Interviewer: How does a nanobody grip a site where greasy side chains lie among both positive and negative charges? Here that site is a largely helical surface of a RelE/ParE family toxin, from a type II toxin-antitoxin system in Pseudomonadota.

The target is: MSRVFKTRYFSRWMRKTALTDPALCAAVEEMRCGLVDADLGGGVVKKRVALPGRGKSGGARTLVATRLGNRWFFVFGFEKSARANISAVELEALQALASQLLARTPAQLNKAVEDGFLQEICHERQDPHQTSRQESDP

The starting nanobody is: QVQLQESGGGLVQPGGSLRLSCAASGSISTLLLYGWYRQAPGKQRELVAAITSRGITDYADSVKGRFTISRDNAKNTVYLQMNSLKPEDTAVYYCTASDLYYDRKYWGQGTQVTVSS

A model of the two together, with the target as the first chain:
Amino acid sequence: MSRVFKTRYFSRWMRKTALTDPALCAAVEEMRCGLVDADLGGGVVKKRVALPGRGKSGGARTLVATRLGNRWFFVFGFEKSARANISAVELEALQALASQLLARTPAQLNKAVEDGFLQEICHERQDPHQTSRQESDP
Amino acid sequence: QVQLQESGGGLVQPGGSLRLSCAASGSISTLLLYGWYRQAPGKQRELVAAITSRGITDYADSVKGRFTISRDNAKNTVYLQMNSLKPEDTAVYYCTASDLYYDRKYWGQGTQVTVSS
Repeated sequence: MSRVFKTRYFSRWMRKTALTDPALCAAVEEMRCGLVDADLGGGVVKKRVALPGRGKSGGARTLVATRLGNRWFFVFGFEKSARANISAVELEALQALASQLLARTPAQLNKAVEDGFLQEICHERQDPHQTSRQESDP
Repeated sequence: QVQLQESGGGLVQPGGSLRLSCAASGSISTLLLYGWYRQAPGKQRELVAAITSRGITDYADSVKGRFTISRDNAKNTVYLQMNSLKPEDTAVYYCTASDLYYDRKYWGQGTQVTVSS
């Protein structure tokens, strides 16, 4: 089962934007299908996320820690109007953070959520078809 | 709780050298990015140099080739070696450290560097 998180930094930055959690969840589904904007190495990918009323070219740039599997951490974001790109040292620091996050066990992730250092999102991605599709009709 | 203590500022002639130190203490295990900023009178604060916990560095164009940032992990100390100093390097220099996981940025109190003949 895939789990999606935001760091505290990303959440605080995101509150100053028009981004929404559903938009991030849609972006994860696109990335699962191979639609990333750049693979920056070290477990970090770049993904543009559309803002309401704007296309992806006018939206936010996000950096996501992932091995393109079942764990996704939004760790950094910026709008193109505020800056063109991240710096090399920022990227290296985010790659170090990605290594730490991707090495965590499910129990460590659960504790980080309980302690407020990560926010887990996309809970409604549970398969709604798992609700007793096995009919026991006589 | 992180504290950053700068030292090593002072008055120096053009062409001289200074070494700034920034000792970090407290809960520092998640600090992944350190830097030096400077602010000259009447100007905005600007990034001078940065170093990651893994030792990757970057520099402002105005200081490349003259300044070197380095780190001593055993002492939890970041250094800025400033060579070939110019009057335009005169500023208050601030050490910073960033915790990208806990979303915290820490600043030292600043140390004055004055380059004057």

Designer: It has to cover the nonpolar parts without stranding a charge. Every structure here is computed rather than measured, as is every gain, loss or tie. Numbering is sequential along each chain, with no antibody scheme, and the parent is the best design so far.

Interviewer: In the binder's CDR2, T52 touches target V89 and E92. In CDR3, Y101 lies against target L97, L101, F117, L118 and R104, hydrogen-bonding to that arginine. T52D/Y101A would impair recognition. True?

Designer: True, predicted recognition falls sharply, and no reliable pose emerges. Removing the ring and putting an acid near target E92 could each hurt, but this design can't separate them.

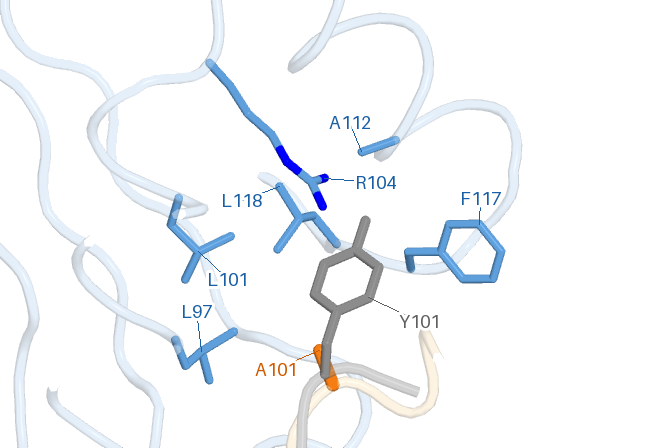
Binder Y101A, with the old side chain gray, the new one orange, and target residues including L101, R104 and F117 blue. In every panel, a dashed line is a polar contact in that particular model; the text goes by what most predictions agree on, which may be fewer bonds.

Interviewer: Sort Y101R, replacing that same ring on its own: stronger binder, weaker binder, or no change?

Designer: Much weaker, as modelled, again without a trustworthy pose. Arginine probably suits neither the nonpolar patch nor the positive charge of target R104.

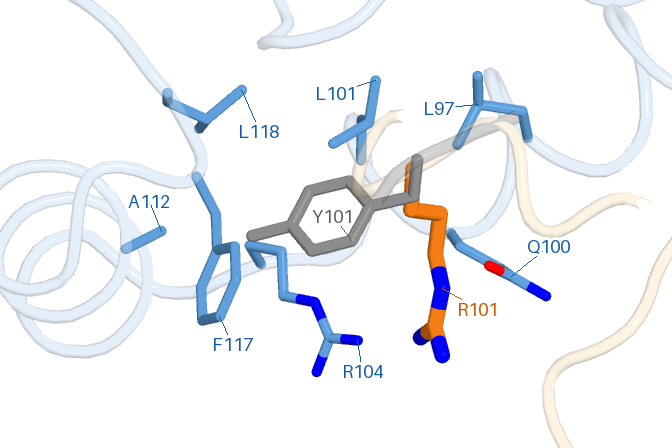
Binder Y101R beside target L97, L101, R104 and F117.

Interviewer: Next door, binder Y102 rests on target F117. Would ordering Y102N give me a better binder?

Designer: Yes, a better one by prediction, so it becomes the parent. Asparagine still touches target F117, and the contacts don't explain the gain. Evidently this position needs no ring.

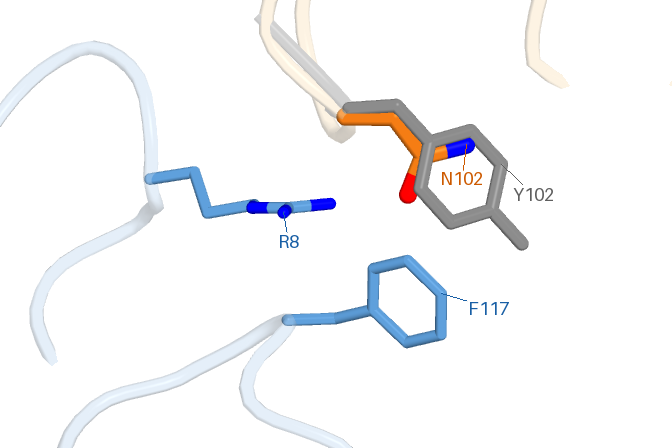
Binder Y102N with target R8 and F117.

Interviewer: Real talk, with binder Y101 on that nonpolar patch and bonded to target R104, is Y101F bad news?

Designer: Yes, predicted binding suffers. The ring keeps its neighbors but loses the hydrogen bond, which suggests the hydroxyl matters. Binder L32, L100 and D103 also lose packing against target A93, L94 and R12, respectively.

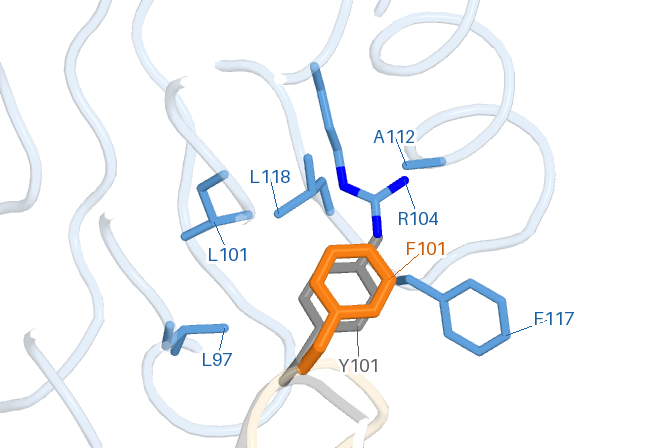
Binder Y101F among target L97, L101, R104 and F117.

Interviewer: Binder D103 touches target R8, Y9 and R12, forming a salt bridge with R12. Changing it along with that tyrosine, how does Y101W/D103N fare?

Designer: Far worse in the prediction, with no dependable pose. Tryptophan may be too bulky, and asparagine lacks the charge for a salt bridge. Either or both could be responsible.

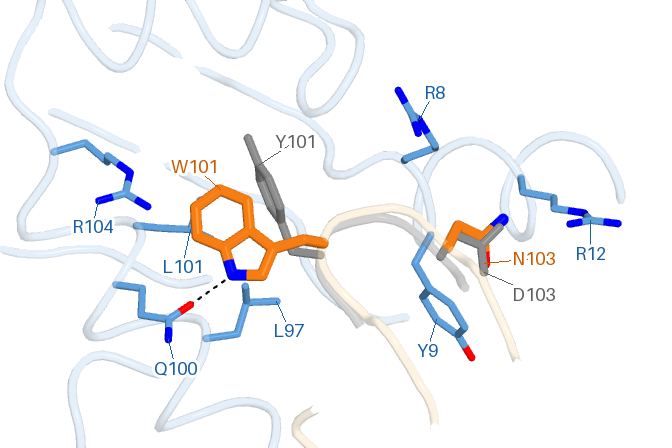
Binder Y101W/D103N with target R8, Y9, R12, L97 and R104.

Interviewer: In CDR2, binder I56 leans on target A88, V89 and E92. I56R would impair recognition. True?

Designer: Not true; predicted recognition improves, and I56R joins Y102N in the parent. Arginine keeps those contacts and adds a salt bridge and a backbone hydrogen bond with target E92. Binder R54 gives up its own bridge to that glutamate and meets target A96. The new arginine probably works because its stem covers nonpolar surface while its tip pairs with the acid.

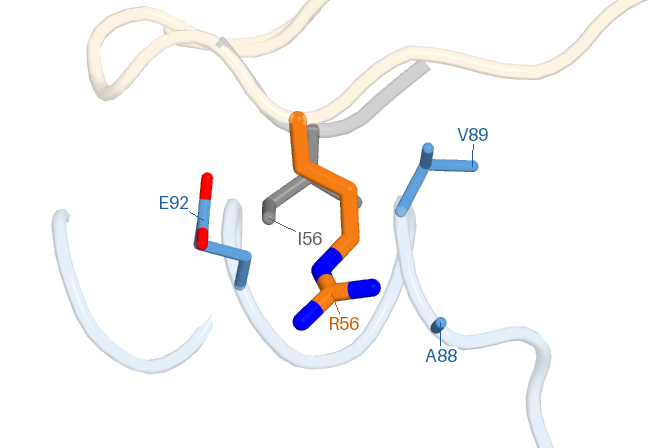
Binder I56R against target A88, V89 and E92.

Interviewer: Binder L32, in CDR1, touches target A93, A96 and L97, while D58, in CDR2, only grazes target V89. Is L32I/D58G stronger, weaker, or unchanged?

Designer: Much weaker, computationally. Both positions keep their neighbors, but contacts shift elsewhere: binder S29 loses its backbone hydrogen bond to target Q100, and binder L33 trades target V89 for A93. Isoleucine's branching or glycine's flexibility might disturb the loops, though neither swap is isolated.

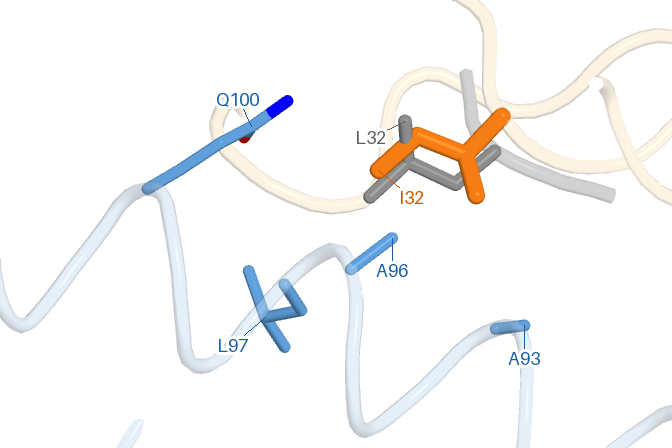
Binder L32I beside target A93, A96, L97 and Q100.

Interviewer: Would D58E alone, lengthening the acid that grazes target V89, give me a better binder?

Designer: No, the prediction is a roughly equivalent one, so the parent stays. Glutamate makes fuller contact with target V89, apparently to little benefit.

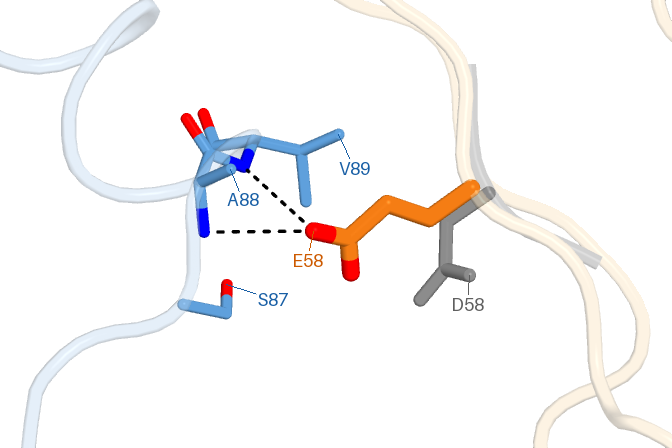
Binder D58E near target S87, A88 and V89.

Interviewer: Binder Y101 still holds its patch and its bond to target R104. With I56R now present, is Y101F bad news?

Designer: Yes, modelled binding drops again. The ring's packing survives, the hydrogen bond goes, and binder L33 and L100 lose target V89 and L94. A loss in both parents strengthens the case for the hydroxyl.

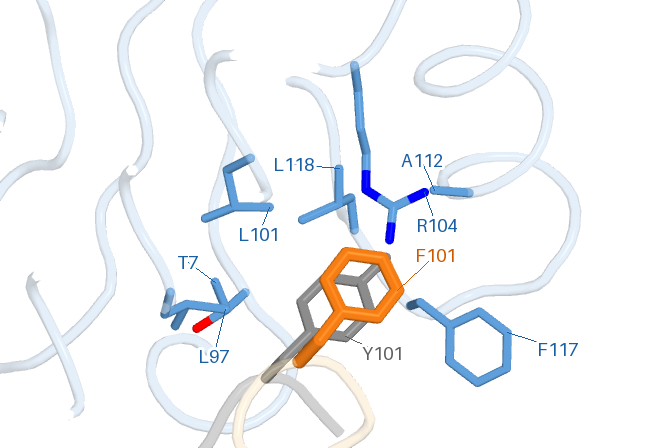
Binder Y101F with target L97, R104, F117 and L118.

Interviewer: Threonine also carries a hydroxyl. How does Y101T fare at that patch?

Designer: Far worse, as computed. It touches target T7 and F117 and forms backbone-to-backbone hydrogen bonds with target R8 and Y9, but loses the leucines and target R104. The hydroxyl probably needs the ring to carry it within reach.

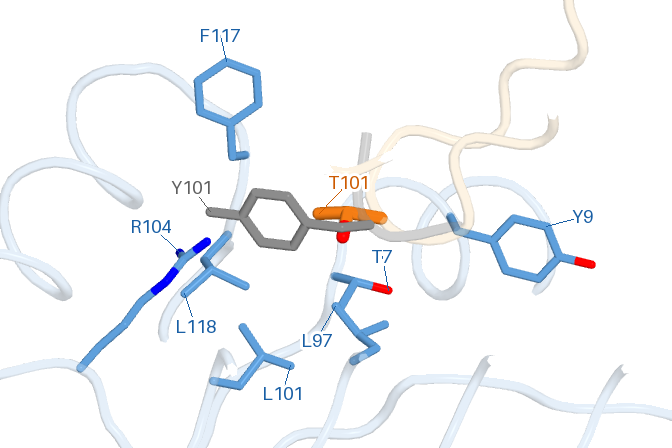
Binder Y101T with target T7, Y9, R104 and F117.

Interviewer: Binder T52 sits against target V89 and E92, and in this parent hydrogen-bonds to E92. T52Q would impair recognition. True?

Designer: True, and the predicted loss is large. There is no reliable pose to inspect, but glutamine may be too long for a spot so close to the helix.

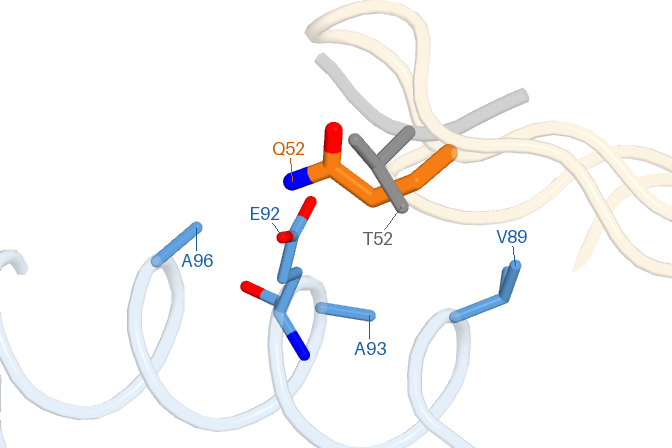
Binder T52Q near target V89, E92, A93 and A96.

Interviewer: Binder T57, also in CDR2, just brushes target V89. Which bin for T57S: stronger, weaker, or no change?

Designer: Essentially no predicted change, and the parent stays. Serine brushes the same valine, so threonine's methyl seems to add little.

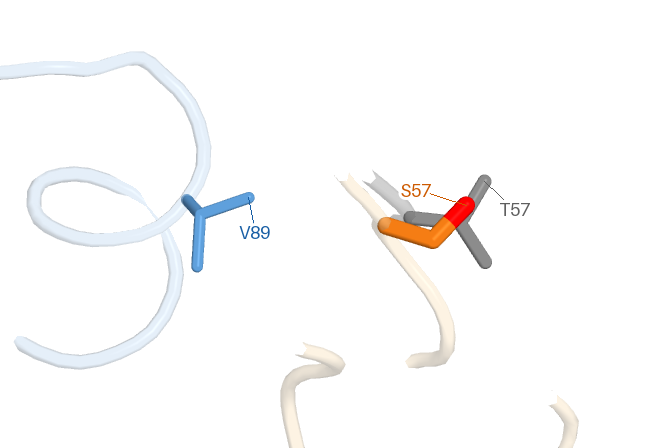
Binder T57S beside target V89.

Interviewer: Binder R54 lies across target E92 and A96. Would ordering R54K get me a better binder?

Designer: No, it is expected to be worse. Lysine keeps target E92 but loses A96. The charge is the same, so arginine's reach and broad tip probably count.

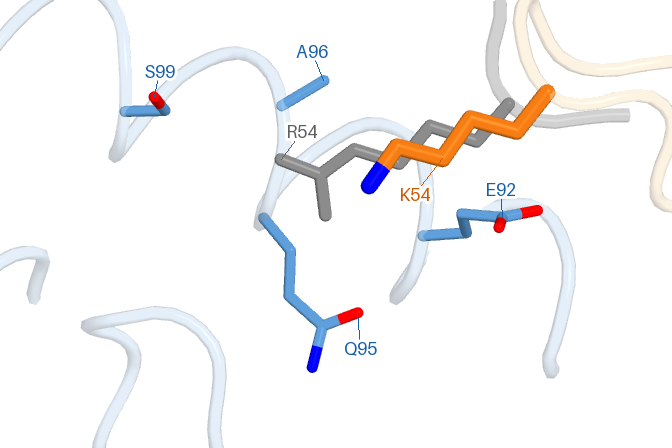
Binder R54K with target E92, Q95, A96 and S99.

Interviewer: Binder T57 skims target V89, and binder D103 touches target R8 and Y9 while bridging to R12. Is T57Y/D103E bad news?

Designer: Yes, predicted binding suffers badly. The tyrosine still only skims the valine. The glutamate touches target Y9 and R12 but loses R8 and the salt bridge, and binder R56 loses its bridge to target E92. Those broken pairs may explain it, but neither swap can take the blame alone.

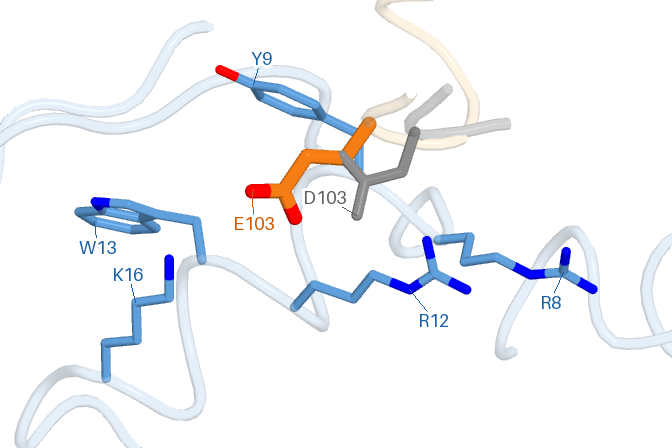
Binder D103E near target R8, Y9 and R12.

Interviewer: Binder D58 hardly reaches target V89, and binder N102 rests on target F117. How does D58E/N102R fare against the parent?

Designer: It fares better in the prediction, and both swaps are kept. Binder E58 presses on target V89, and binder R102 stays on target F117. Elsewhere, binder L32 gains target Q100, and binder T52 and L100 gain target A93, while some CDR3 packing on target L94, L97 and R12 goes. Since D58E alone is neutral, N102R likely drives the gain, perhaps with its help. The contacts don't show why.

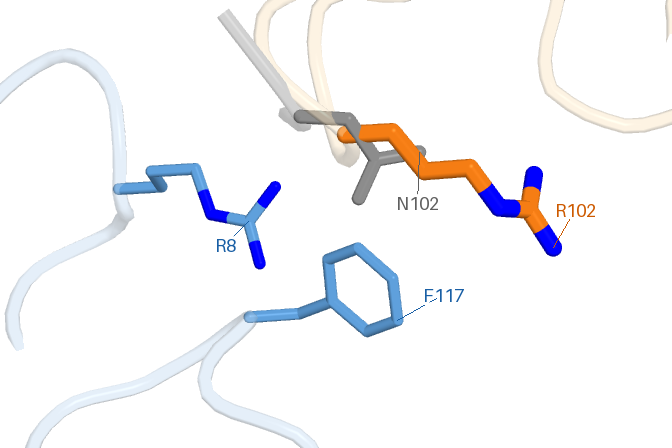
Binder N102R with target R8 and F117.

Interviewer: Which design comes out best overall?

Designer: The one carrying I56R/D58E/Y102R relative to the start. It is predicted to bind far better than the starting nanobody, with a confidently modelled interface.

Its sequence is: QVQLQESGGGLVQPGGSLRLSCAASGSISTLLLYGWYRQAPGKQRELVAAITSRGRTEYADSVKGRFTISRDNAKNTVYLQMNSLKPEDTAVYYCTASDLYRDRKYWGQGTQVTVSS

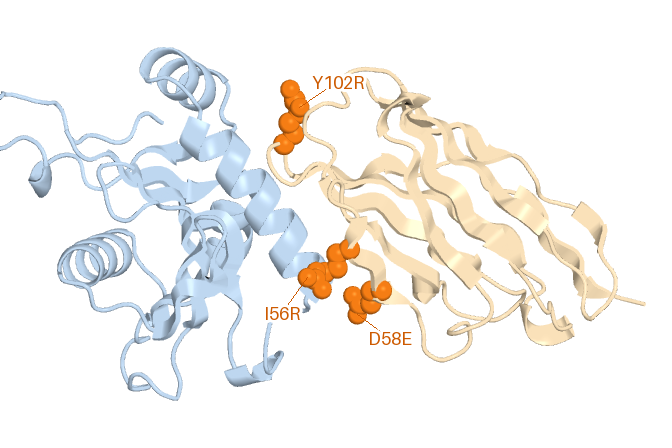
The whole final complex, with the target pale blue, the binder pale orange, and side chains that differ from the start as orange spheres.

Interviewer: So what does this target want from a binder?

Designer: The predictions favor tyrosine at binder position 101, its ring against target L101, F117 and L118 and its hydroxyl bonded to target R104. Around target E92, they favor a compact threonine at binder position 52 and arginines at 54 and 56. At binder position 102, asparagine beats tyrosine, and arginine, tried alongside E58, does better still.

They also favor keeping binder L32 on the helix and binder D103 paired with target R12, though that evidence comes from double swaps. Binder positions 57 and 58 tolerate conservative changes. What they discourage is replacing binder Y101, lengthening T52 or trading R54 for lysine. Even a close chemical relative can cost predicted affinity when it gives up a hydrogen bond or a little reach.